Nanobody mutations against a Pseudoalteromonas TonB C-terminal domain-containing protein

The target is a TonB C-terminal domain-containing protein from Pseudoalteromonas: MKILCVFLLLITSQFVHGQTTSISDQRPLADIQVQFLDQQGRWHRLQKIPNHRYPQELLNVEGKGCVISHFDISTSGQVKNIKIANIDPTRFSKQLQKVTRQLIRDWRWPEQEQQTKLTMRFDYCYESDKTRDEITQHCITQSEQECD

The starting nanobody, numbered sequentially along its chain, is: EVQLVESGGGVVQPGGSLRLSCAASGFIFSNYAMYWYRQAAGIERELIASITSKGSTYYVDSVKGRFTISRDNSENTMYLQMNSLRAEDTGLYYCARAPLSLNFPPGMREPDPGYWGQGTLVTVSS

All structures and binding outcomes here are computed predictions, not measurements.

Step 1. Q: What does the mutation P105->Q in the binder's CDR3 do? A: The predicted effect is strongly negative, so the starting design remains the parent, the best design so far. Proline rests against target R108 and W109. The glutamine variant cannot be placed reliably, so any loss of that packing or of loop rigidity is an inference.

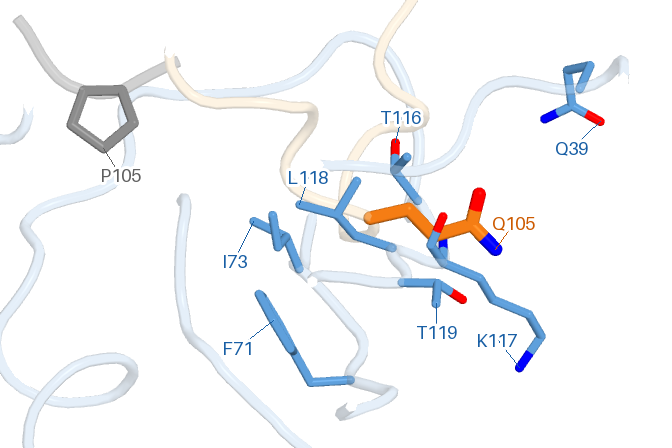
P105->Q laid onto the parent's pose, with the old side chain gray, the new one orange and target residues, including I73, T116 and L118, blue. Dashes in these pictures mark polar contacts in a single prediction; the text goes by what most predictions agree on, which may be fewer bonds.

Step 2. Q: How does P111->D, also in CDR3, fare? A: It is predicted to improve binding greatly and becomes the parent. Proline touches target L46, whereas aspartate lies against target R45 and Q47 and forms a backbone-to-backbone hydrogen bond with R45. Proline has no amide hydrogen, so replacing it probably permits this pairing. Binder N103 loses contact with target P110.

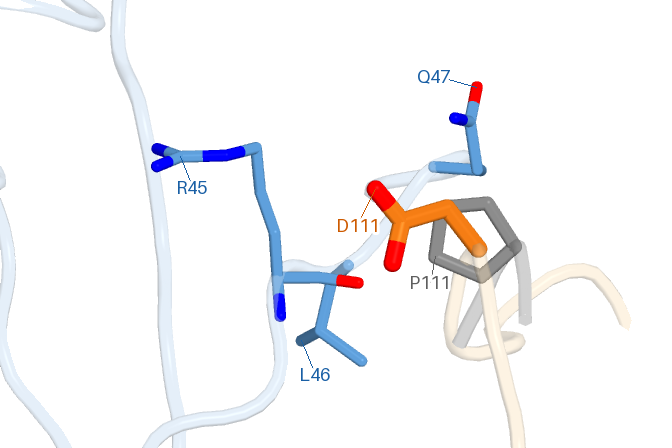
P111->D beside target R45, L46 and Q47.

Step 3. Q: What follows from R109->Y in CDR3? A: Predicted binding is severely impaired, and the parent stays. Arginine pairs its backbone with target Q47, though its charge sits near the similarly positive target K48. The tyrosine variant has no dependable pose, so contacts cannot explain the loss.

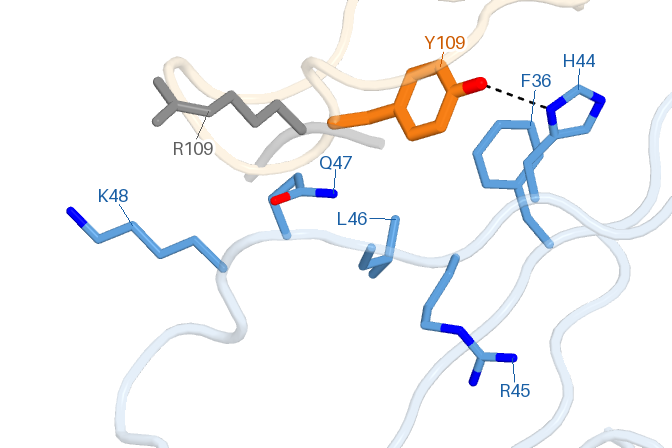
R109->Y with target F36 and H44 through K48.

Step 4. Q: What about S53->T + Y115->W, in CDR2 and CDR3? A: The predicted effect is negative, and neither is kept. Threonine preserves serine's hydrogen bond to target E113, although binder K54 stops packing there. Tryptophan only grazes target Q40 and R42, which tyrosine hydrogen-bonds. Losing those bonds may matter, but the two mutations are not separated.

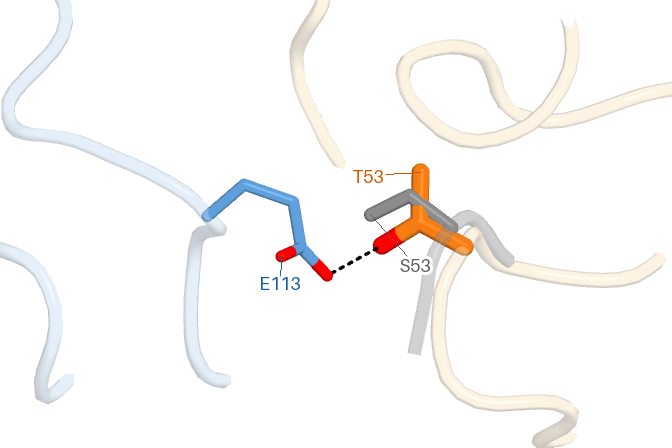
S53->T next to target E113.

Step 5. Q: Does Y32->L in CDR1 change anything? A: Predicted binding is about the same, and the parent stands. Tyrosine only brushes target Q39 and leucine finds no lasting partner, suggesting a peripheral position. Hydrogen bonds gained elsewhere, to target D38, R42 and H44, bring no net benefit.

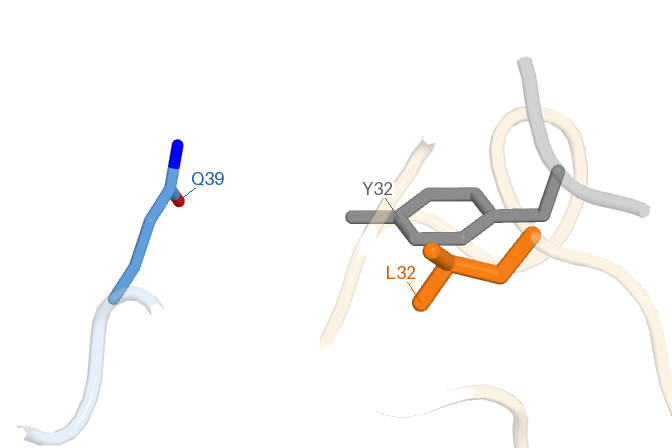
Y32->L near target Q39.

Step 6. Q: What happens when D111->R reverses a binder charge? A: The predicted effect is neutral, so aspartate stays. Arginine gives up the packing against target R45 and Q47 but keeps the backbone bond to R45. That bond therefore seems to matter more than the side chain's charge.

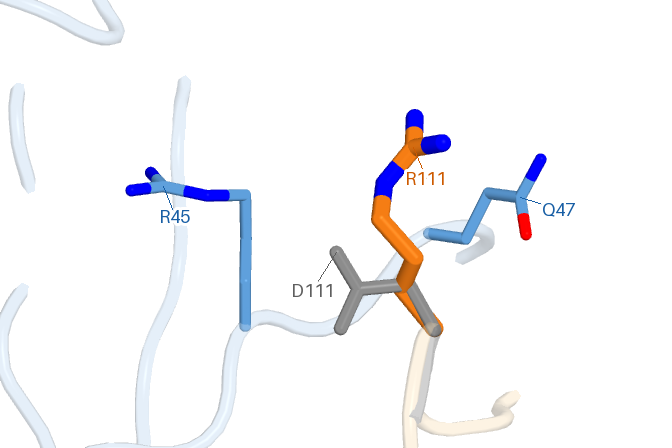
D111->R with target R45 and Q47.

Step 7. Q: How does the CDR3 pair S101->P + F104->L fare? A: It is predicted to improve binding, and both mutations enter the parent. Proline, like serine, only skims the target near T116. Leucine keeps phenylalanine's contacts with target L46 and W109 but not F36, while binder L100 and M108 gain target Q39 and I49, respectively. The loop may settle more snugly, though neither mutation can be credited alone.

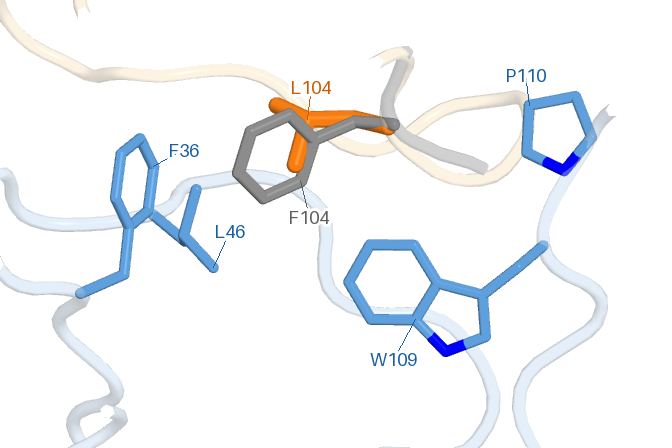
F104->L among target F36, L46, W109 and P110.

Step 8. Q: What does P105->R do? A: Its predicted effect is strongly negative, and it is dropped. No reliable pose emerges to compare with proline's fit on target R108 and W109. A long, flexible side chain plausibly cannot stand in for the compact ring.

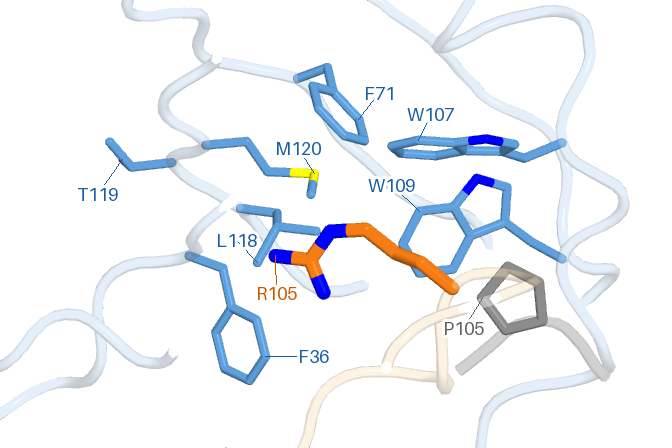
P105->R laid onto the parent's pose, with target residues including F36, W107 and W109.

Step 9. Q: And P105->L + Y115->F? A: The pair is predicted to impair binding sharply, leaving the parent in place. It removes both the proline lying on target R108 and W109 and the hydroxyl of the tyrosine that bonds to target Q40 and R42. The new pose is uncertain, and either mutation could contribute.

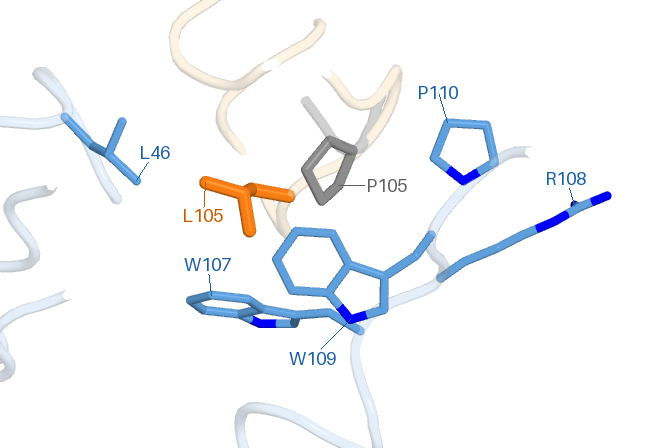
P105->L with target L46 and W107 through P110.

Step 10. Q: What comes of L102->F + R109->D in CDR3? A: The predicted effect is negative, so both are discarded. Phenylalanine retains leucine's contacts with target W109, T116 and L118 and adds Q112. Aspartate removes the like charge near target K48 and trades packing there for a backbone bond. These contacts do not explain the decline.

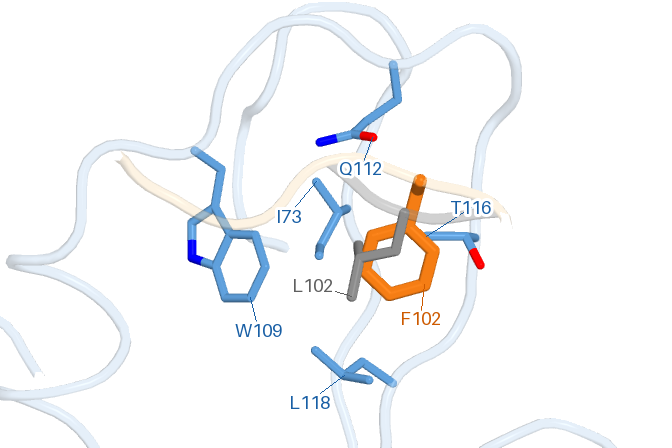
L102->F among target I73, W109, Q112, T116 and L118.

Step 11. Q: How does P113->A, late in CDR3, fare? A: It is predicted to impair binding and is not kept. Both residues make only glancing contact with target H44, so the interface offers no explanation. Proline may help hold the loop's shape.

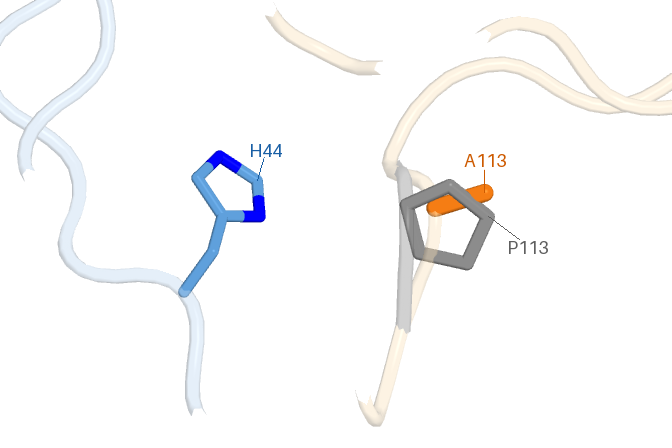
P113->A beside target H44.

Step 12. Q: What is the effect of L102->E + P106->S? A: The prediction is negative, and the parent stays. Glutamate leaves leucine's site on target W109, T116 and L118 and just reaches P110, while serine loses proline's faint touch on target R108. The binder shifts, and its S53 and K54 lose packing and a salt bridge with target E113. A charge probably suits leucine's largely nonpolar site poorly, but serine may share responsibility.

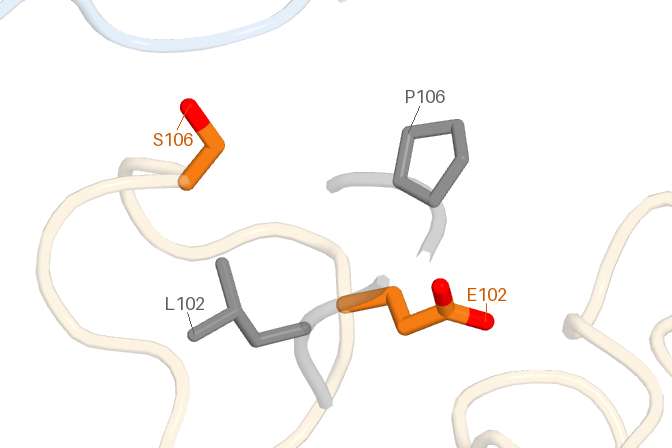
L102->E + P106->S, with the parent laid onto the new pose.

Step 13. Q: What does N103->I in CDR3 do? A: Predicted binding hardly changes, so asparagine remains. Isoleucine loses the hydrogen bond to target E111's backbone but leans on target P110 and keeps its own backbone bond to target Q112. These and other gains and losses appear to cancel.

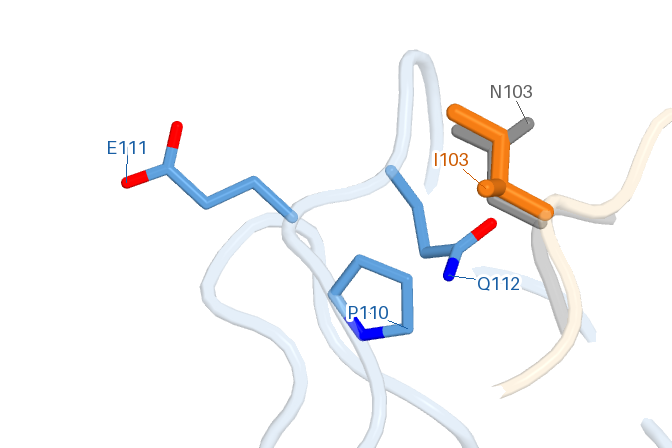
N103->I with target P110, E111 and Q112.

Step 14. Q: How does R109->W fare? A: The predicted effect is positive, making this the new parent. Tryptophan keeps the backbone bond to target Q47 and the packing on target K48, adds packing on Q47 and removes the like charge. Binder D111 stops packing against target R45. The broad ring may fit well, but aromaticity and charge removal cannot be the whole story, since tyrosine fares badly on an earlier parent in step 3.

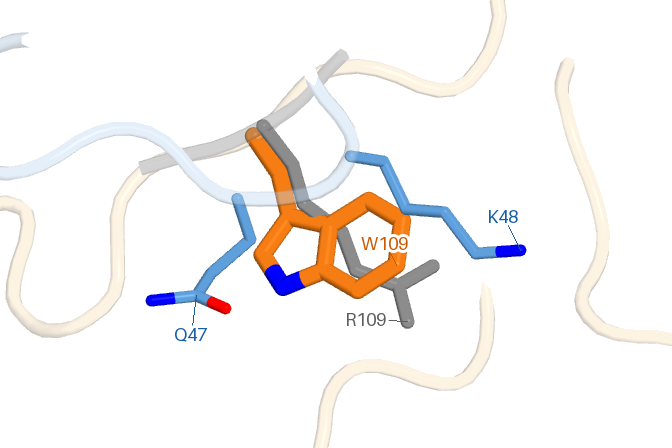
R109->W beside target Q47 and K48.

Step 15. Q: What does P105->L do on its own? A: It is predicted to impair binding severely and is rejected. Proline's packing on target R108 and W109 disappears, and leucine makes no stable contact. The pose moves, separating binder L104 from target W109, which suggests that proline positions the surrounding loop.

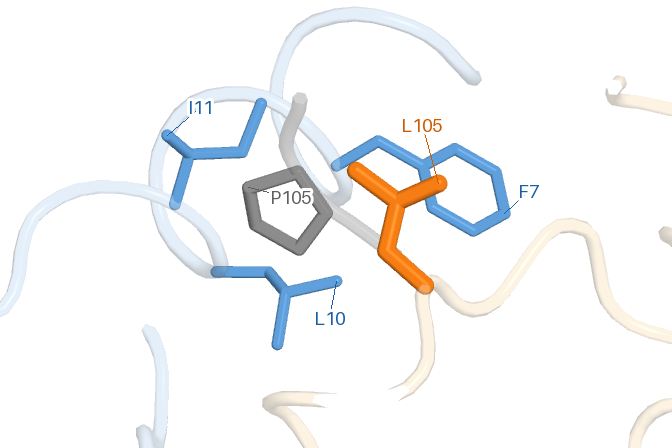
P105->L with the parent laid onto the new pose, near target F7, L10 and I11.

Step 16. Q: What about P105->F + W109->V in the binder? A: The predicted effect is strongly negative, and the parent holds. Phenylalanine keeps proline's partners and adds target P50 and W107. Valine holds on to target Q47 but loses K48. The contacts do not account for so large a drop; losing proline's rigidity would fit earlier steps, although valine may contribute.

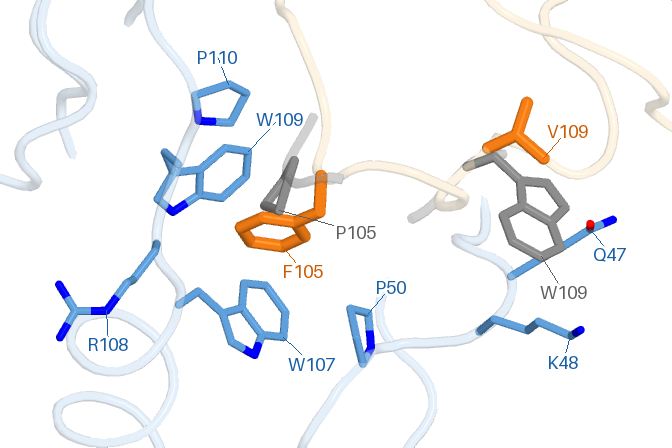
P105->F + W109->V with target residues including Q47, K48, R108 and W109.

Step 17. Q: Does P99->S, early in CDR3, make a difference? A: Predicted binding is essentially unchanged, and proline is retained. Serine rests on target F36 and H44 as proline does and adds a hydrogen bond to H44, while binder Y115 loses its bond to target Q40. Either small residue seems to fit.

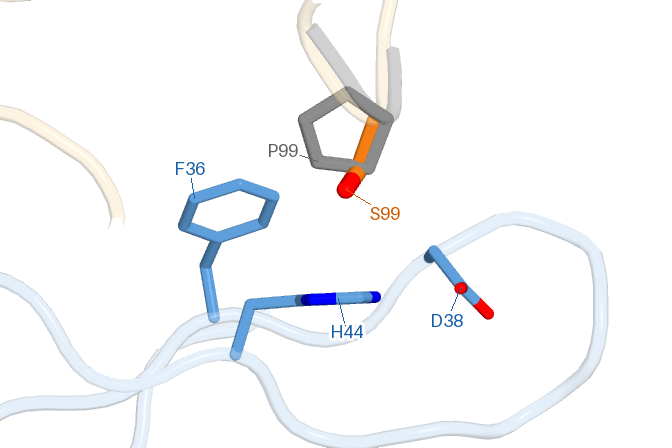
P99->S near target F36, D38 and H44.

Step 18. Q: How does the binder fare with W109->L + E110->V? A: The predicted effect is neutral, so the parent stays. Leucine gives up tryptophan's packing on target Q47, still lies against target K48 and pairs its backbone with both. Valine touches target F36 as glutamate does. In this combination, neither the large ring nor the acid appears essential.

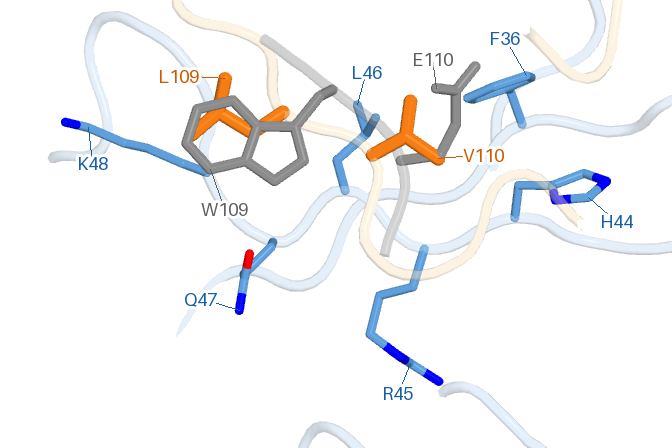
W109->L + E110->V with target F36 and H44 through K48.

The best design overall carries S101->P + F104->L + R109->W + P111->D and is predicted to bind far better than the start, with a confidently modelled interface: EVQLVESGGGVVQPGGSLRLSCAASGFIFSNYAMYWYRQAAGIERELIASITSKGSTYYVDSVKGRFTISRDNSENTMYLQMNSLRAEDTGLYYCARAPLPLNLPPGMWEDDPGYWGQGTLVTVSS

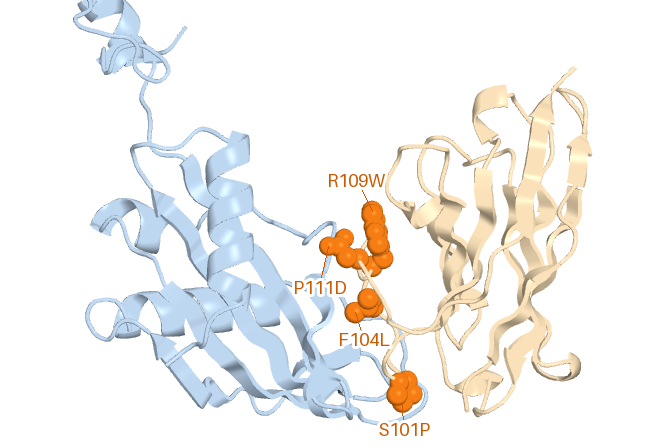
The final complex, with the target pale blue, the binder pale orange and side chains that differ from the start as orange spheres.

Against this target, the predictions favor an interface carried by CDR3. Nonpolar binder side chains cover a largely hydrophobic surface: L100 on target F36, L102 on target W109 and L118, L104 on target L46 and W109, and M108 on target L46, P50 and W107. Binder L104 is favored together with P101. The clearest preference is for proline at binder 105, against target R108 and W109, as every variant lacking it is predicted to bind far worse.

The predictions also favor backbone pairing from binder 111 and 109 to target R45 and Q47. Aspartate or arginine serves at 111, where proline is best avoided. Tryptophan suits binder 109, as does leucine alongside V110, while tyrosine is disfavored in the one setting tried.

Around this core, the favored design keeps binder S53 and K54 on target E113, binder Y115 bonded to target Q40 and R42, and proline at binder 113. Binder positions 32, 99 and 103 tolerate the mutations tried. Extra bulk or charge at binder 102 and replacement of Y115 look unfavorable, though that evidence comes only from paired mutations.